# A helical minibinder on the surface of a PemK-like protein

The binder covers a largely hydrophobic patch of the PemK-like protein, where leucine, phenylalanine and tyrosine side chains from a helix lie beside isoleucines from nearby strands and loops. Glutamates and polar loop residues line the rim.

Target sequence: MMEFNIFDILYVKTNVNTSARSHVQQIERPVVIIQNDSGNKFAPTLIVMCLTSKIKKVEQPTHEVIKASKSNGLKCDSMVLGEQIFTIDKRDVVEKWGNIDNEEDRLLVEKCFLANLYGKKKIRVEELA

Starting binder, 67 residues: LEEAADEILAQPFPSGRQRVFELGVWLWAQVFEPVRLAGREMTPEEERVSDRVFDKMDRILAEMAAQ

Predicted complex (target, then binder):
């Protein structure tokens, strides 16, 4: 049975809802687990952020580049997309590539998430205006 | 939801950076994702919970910056 830990890099193939209007998108790409390990052990689902090899708009606060390494298993340097957070079914995981195991890179992942979360708060206020 | 927020916010210190991250992920899962998927606005309870969690996260971040 595959074991999941926070900051694992996984390759997934799944469909996700992107809006209430049934906009369903298929994702086939690496993701990083941001769910805590209690949830990783007991929940049927994982909370993840997407990664992409298309490194553009790196100035965006939800984007940070993680260098490929043997420990994280990335095929090439990849950009975290903090704005692409999804809950996925564990059954949609194709394989585990590795884990982000150094504190500097973990901080970058956390920064991407926090920028997105605080940005959503700001975006929601602007939507009300 | 208020009871769940009471529980998560009462968890023991410290672990500043990890605590901020865990609170953020909890908030996303409990409030922001369900609201987005439903296509609705936040309830007053959800707004209060969101404010409480962000306030705690902001305090922890400020403490980290002072180090």

The binder's second helix lays V20, F21, V25, W28 and F32 across this patch, around target residues I34, I47, F113, L114 and L117. Its third helix meets target Y118. All the structures and binding effects described here are computed rather than measured.

## The central patch and the Y118 flank

With V to L at position 25, the binder is predicted to grip the target better. Valine here rests against target I34 and F113, and the longer leucine keeps both while reaching I47, which may account for the gain. At the rim, binder E22 picks up a hydrogen bond to target N36, and binder R36 loses its bond to the backbone of target T18. This variant becomes the best design so far.

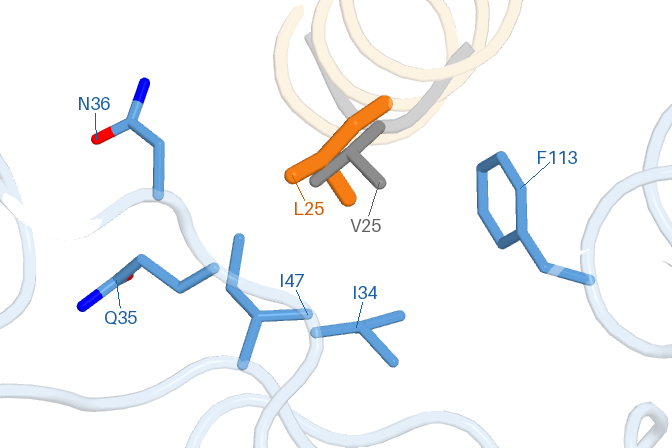
V to L at position 25, with the old side chain gray, the new one orange, and target I34, N36, I47 and F113 blue. In every panel, a dashed line is a polar contact in that particular model; the text goes by what most predictions agree on, which may be fewer bonds.

F to Y at position 54 greatly weakens predicted binding. The phenylalanine, on the third helix, lies against target L117, Y118 and K121, whereas the tyrosine variant cannot be placed reliably on the target. The only addition is a hydroxyl, so I suspect the site lacks either room or a hydrogen-bonding partner for it. F54 stays.

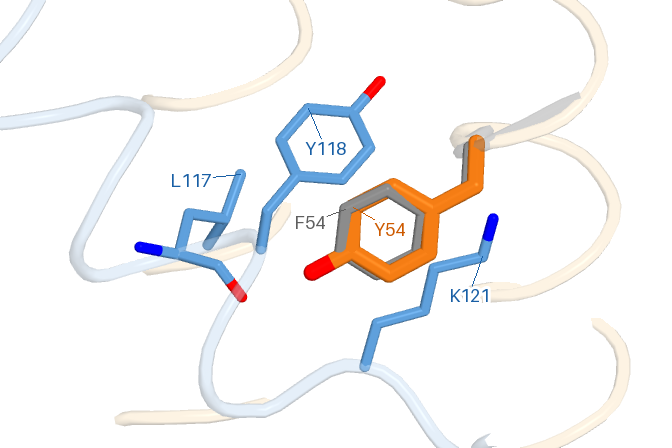
F to Y at position 54, overlaid on the earlier pose beside target L117, Y118 and K121.

## Along the target's strands

The complex with the binder bearing E to Q at position 33 is predicted to be about as tight as with the best design so far. The glutamate only grazes target T87, while glutamine hydrogen bonds to it. However, the bonds from binder E22 to target N36 and from binder R36 to the backbone of target N17 disappear, perhaps cancelling the benefit. The substitution is not kept.

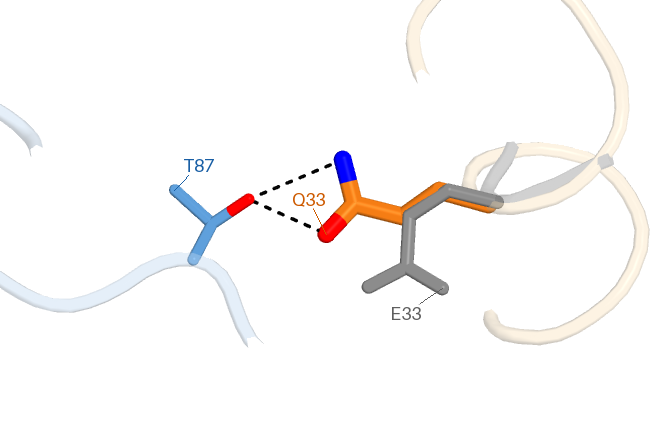
E to Q at position 33, beside target T87.

Following A to S at position 29, the binder is expected to hold about as tightly as the best design so far. Both small side chains just brush target I47, so the hydroxyl seems to have little to do. Binder L25 adds a contact with target Q35 to no evident advantage, and A29 remains.

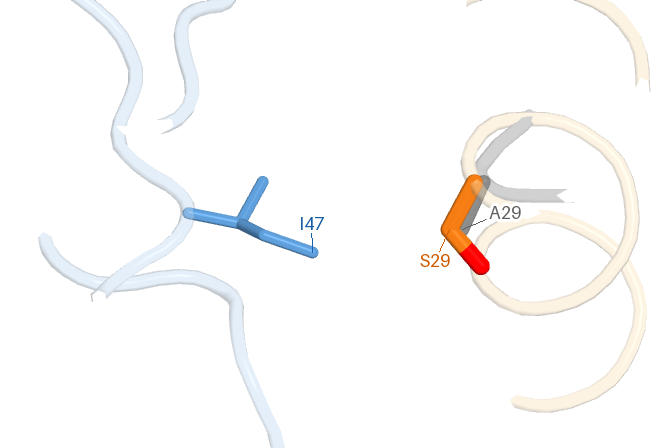
A to S at position 29, beside target I47.

L to K at position 25 gives what is predicted to be a far worse binder. Leucine sits among target I34, I47 and F113, and with lysine no convincing complex emerges. The likely cost is burying a charge among side chains that cannot replace the water around it.

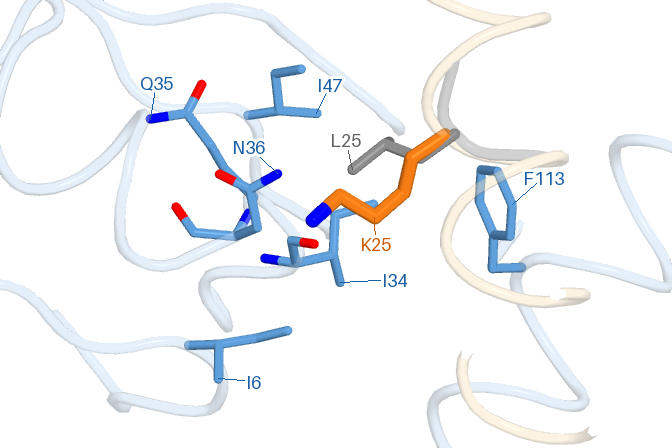
L to K at position 25, overlaid on the earlier pose near target I34, I47 and F113.

## The length of the second helix

Assessed together, E to Q at position 22, G to S at position 24 and R to E at position 36 leave the binder far behind the best design so far in predicted binding. Beforehand, E22 hydrogen bonds to target N36, G24 lightly meets target F113 and L117, and R36 bonds to the backbone of target N17. Afterwards the binder shifts, and none of the new residues holds a lasting contact. Lost hydrogen bonds or crowding at the glycine could each contribute, but their shares cannot be separated.

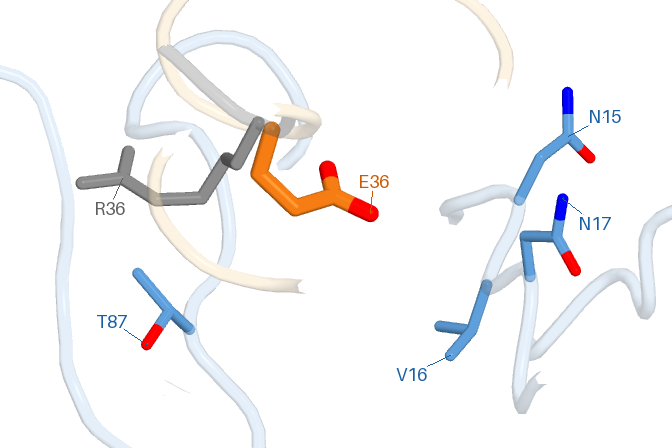
R to E at position 36 near target N15, V16, N17 and T87, with the old binder overlaid on the new pose.

With R to L at position 17, F to H at position 32 and L to F at position 37, the modelled grip is worse. L17 touches target L107, E110 and L128 but cannot make arginine's salt bridges to E103 and E110. H32 keeps phenylalanine's contact with target L117 and loses K120. Where L37 only skimmed target N17, F37 spreads along N17 to A20 and forms a backbone hydrogen bond with A20. Binder L61 also reaches target L128, while the E22 and R36 hydrogen bonds go. Apparently the added packing does not repay the losses.

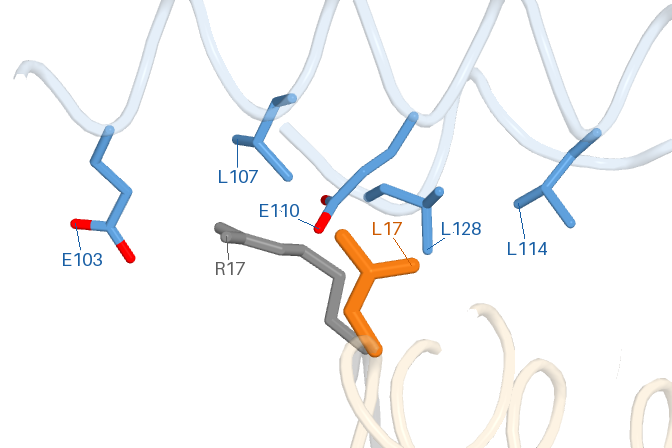
R to L at position 17, among target E103, L107, E110 and L128.

G to Q at position 24 sharply weakens computed binding. The glycine lies just within reach of target F113 and L117, and the glutamine variant has no dependable binding position. My reading is that the helix passes too close to the target here to admit a long side chain.

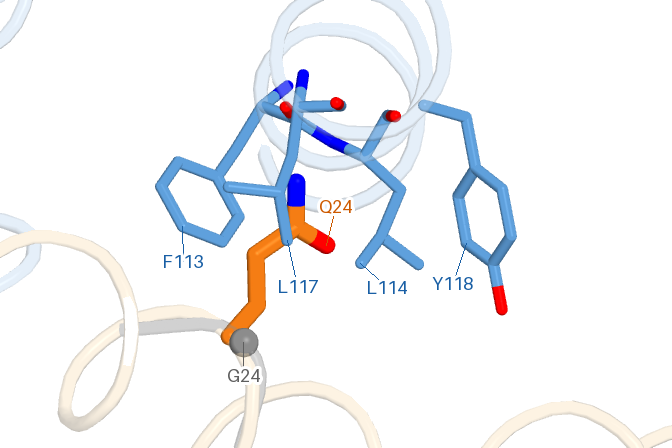
G to Q at position 24, overlaid on the earlier pose against target F113, L114, L117 and Y118.

## Around I34, I47 and T87

The complex formed with L to A at position 25, F to I at position 32 and L to F at position 37 is predicted to be much looser than with the best design so far. The original residues meet target I34, I47 and F113 from position 25, L117 and K120 from position 32, and, faintly, N17 from position 37. The variant yields no trustworthy structure. Reduced hydrophobic bulk at 25 and 32 is a plausible cause, though this combination cannot assign blame.

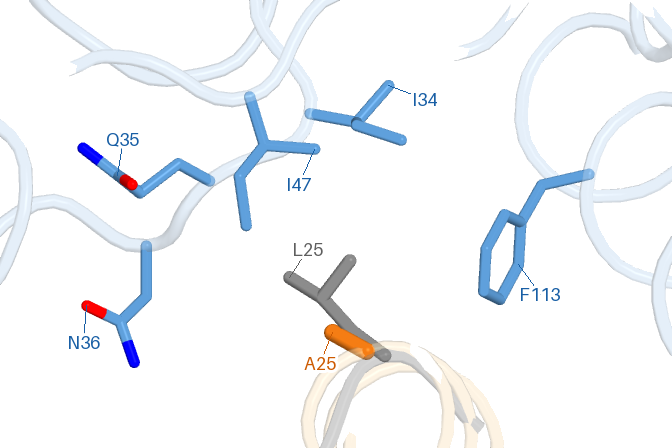
L to A at position 25 in the combined variant, overlaid on the earlier pose near target I34, I47 and F113.

Following L to A at position 25 alone, the binder is expected to bind far less tightly. Again its placement is uncertain, presumably because a methyl group cannot fill the space against target I34, I47 and F113. This substitution would suffice to sink the previous variant, although that does not show its companions to be harmless.

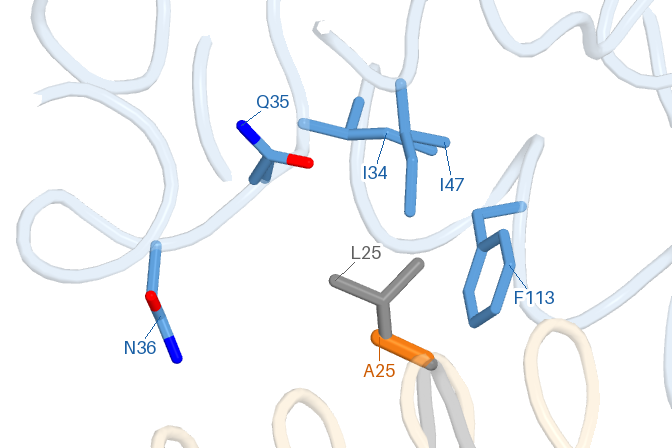
L to A at position 25 alone, overlaid on the earlier pose near target I34, I47 and F113.

E to I at position 33 makes for a much poorer binder in the prediction. The glutamate has only glancing contact with target T87, yet the isoleucine variant finds no well-defined seat. The contacts do not explain so large an effect. A side chain branched close to the backbone may suit this stretch of helix poorly, but that is conjecture.

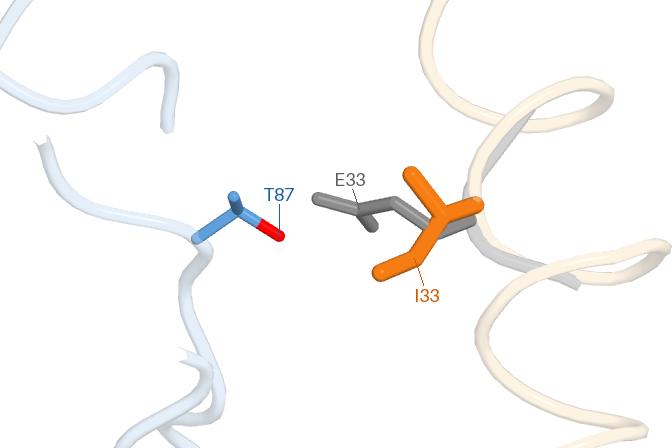
E to I at position 33, overlaid on the earlier pose beside target T87.

## The hydrophobic center and its charged rim

Taken together, L to V at position 25, R to G at position 36 and D to R at position 51 are predicted to underperform the best design so far by a wide margin. They remove leucine's fit against target I34, I47 and F113, arginine's bond to the target N17 backbone, and aspartate's salt bridge with target R124. No reliable arrangement takes their place. R51 might repel R124 and glycine might loosen the helix, but neither effect is isolated.

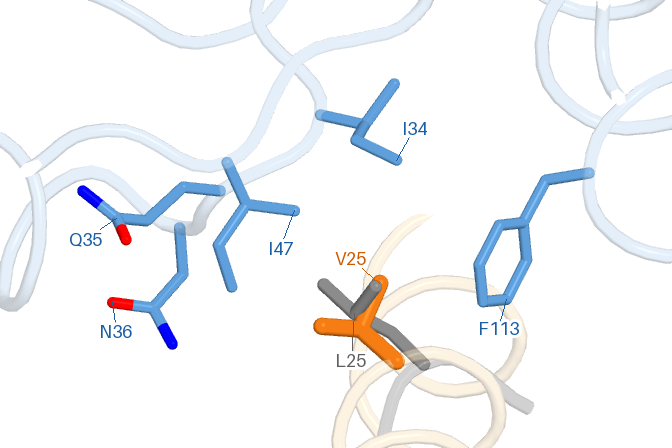
L to V at position 25, near target I34, I47 and F113.

With R to Y at position 17, V to A at position 20 and E to Q at position 33, the predicted grip is far worse. R17 had paired with target E103 and E110 and leaned on L107, V20 had covered target L114, and E33 had grazed target T87. The variant's own contacts cannot be read with confidence. Since the glutamine was neutral alone, suspicion falls on the lost salt bridges, the smaller side chain at 20, or both.

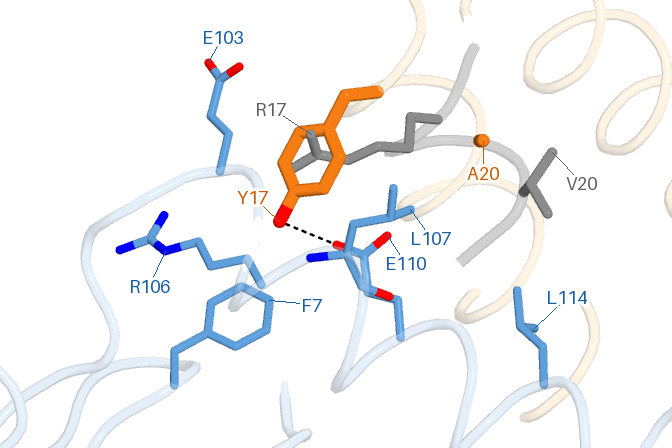
R to Y at position 17 and V to A at position 20, near target E103, L107, E110 and L114.

F to H at position 21 severely weakens modelled binding. The phenyl ring nestles against target I34, E110 and F113, and the histidine variant settles into no clear position. Histidine is aromatic too, but probably too small and polar for this site. The best design so far still carries only the leucine substitution at 25.

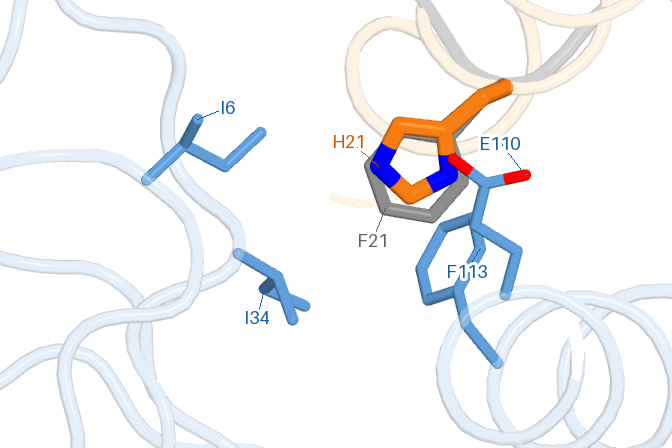
F to H at position 21, overlaid on the earlier pose among target I6, I34, E110 and F113.

The complex bearing L to V at position 25, M to K at position 42 and E to Q at position 47 is predicted to be tighter than with the best design so far. Valine keeps target I34 and F113 but gives up I47. Position 42, in a loop, has no persistent target contact with either side chain, and Q47 loses glutamate's salt bridge to target K122. Elsewhere, binder R17 and M64 gain target L128 and binder F21 gains I6, while binder E22, F32 and F54 lose target N36, K120 and K121, respectively.

These trades do not clearly explain the gain. Leucine beat valine when compared alone, so the benefit may come from position 42, position 47 or the combination. All three substitutions are carried forward.

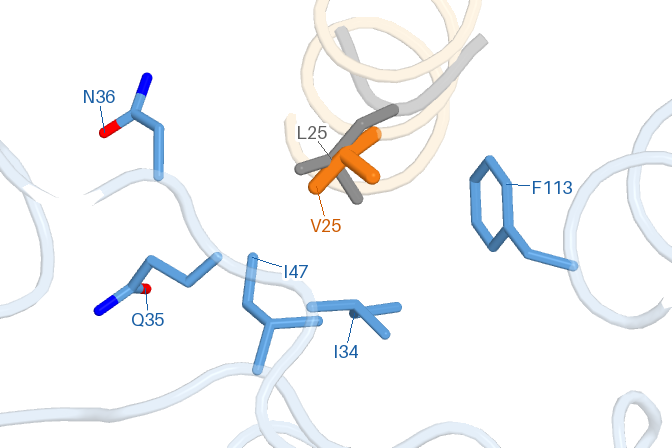
L to V at position 25, beside target I34, Q35, N36, I47 and F113.

F to R at position 21 produces a far worse binder by prediction. The ring now contacts target I6, I34, E110 and F113, and with arginine there is no credible bound structure. Although E110 offers an opposite charge nearby, both this result and the histidine one suggest that the site needs a nonpolar side chain.

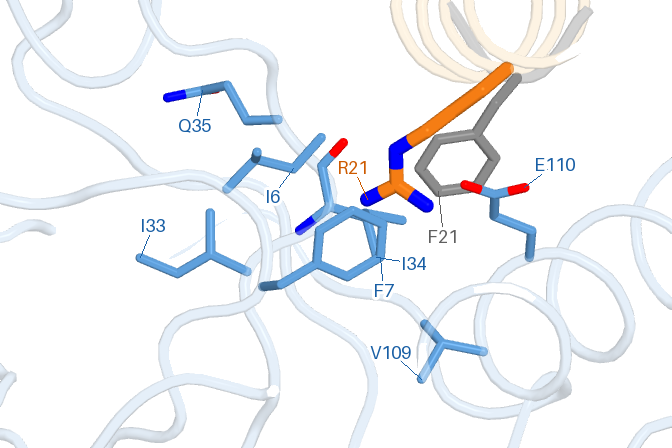
F to R at position 21, overlaid on the earlier pose near target I6, F7, I34 and E110.

## The T87 edge and the third helix

Assessed with E to Y at position 33, the binder is predicted to perform like the best design so far. In this background glutamate hydrogen bonds to target T87, and tyrosine rests against the same residue instead. The exchange looks even, and it suggests that bulk alone was not isoleucine's problem. E33 is retained.

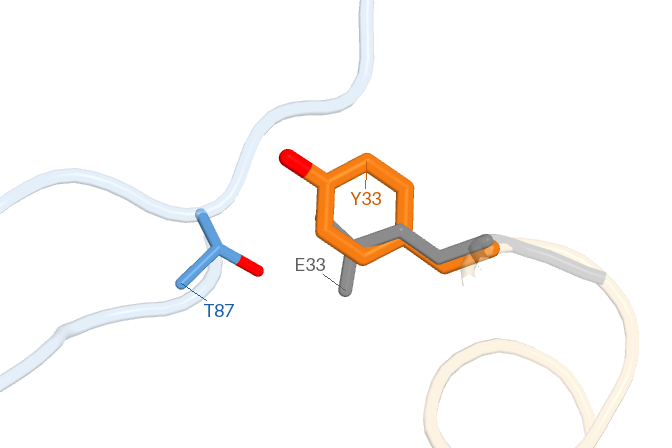
E to Y at position 33, beside target T87.

With I to T at position 60, the binder is predicted to grip the target better. Neither side chain on the third helix makes sustained contact with the target. Binder E22 regains its hydrogen bond to target N36, and binder R17 loses its contact with target L128. The effect is presumably indirect, perhaps through how the helices settle together, but the contacts do not establish a cause. The threonine is kept.

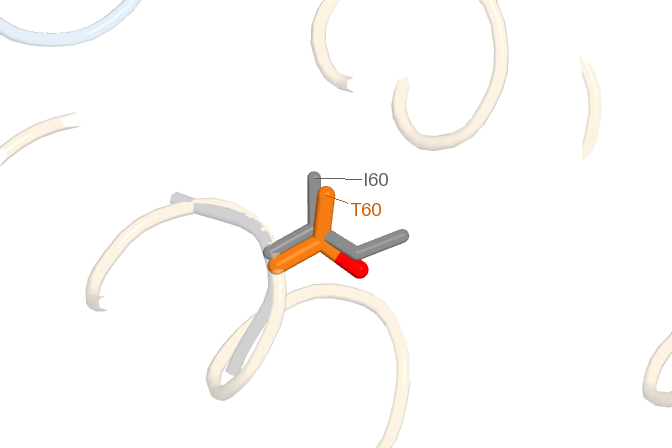
I to T at position 60, with no target residue close enough to be drawn.

## The interface as a whole

This last variant is the best overall, with a confidently modelled interface and far better predicted binding than the start. It differs from the start by M to K at position 42, E to Q at position 47 and I to T at position 60, with position 25 back at valine. None of the three new side chains steadily touches the target.

Final binder sequence: LEEAADEILAQPFPSGRQRVFELGVWLWAQVFEPVRLAGREKTPEEQRVSDRVFDKMDRTLAEMAAQ

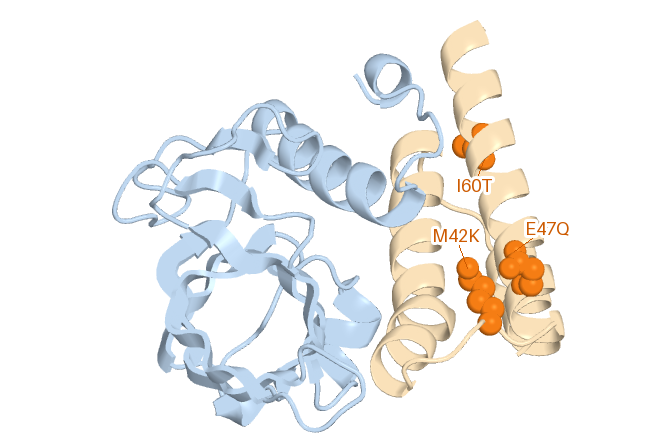
The final complex, with the target pale blue, the binder pale orange, and side chains that differ from the start as orange spheres.

The predictions favor a hydrophobic stripe along the binder's second helix. That means phenylalanine at 21 against target I6, I34 and F113, leucine or valine at 25, and glycine at 24, where the helix runs close to the target. V20 covers target L114, F32 meets L117, and W28 spans I47, I85, F86, F113 and L117, though none of these is varied alone. On the third helix, phenylalanine is favored at 54, joining M57 and the hydrogen-bonding D58 around target Y118.

At the rim, the favored designs keep arginine at 17 facing target E103 and E110, and arginine at 36 by the target N17 backbone, although that evidence comes from combined substitutions. Position 33 accepts glutamate, glutamine or tyrosine, and positions outside the direct contacts also matter, as threonine at 60 shows. The predictions argue against histidine or arginine at 21, a long side chain at 24, alanine or lysine at 25, isoleucine at 33 and tyrosine at 54.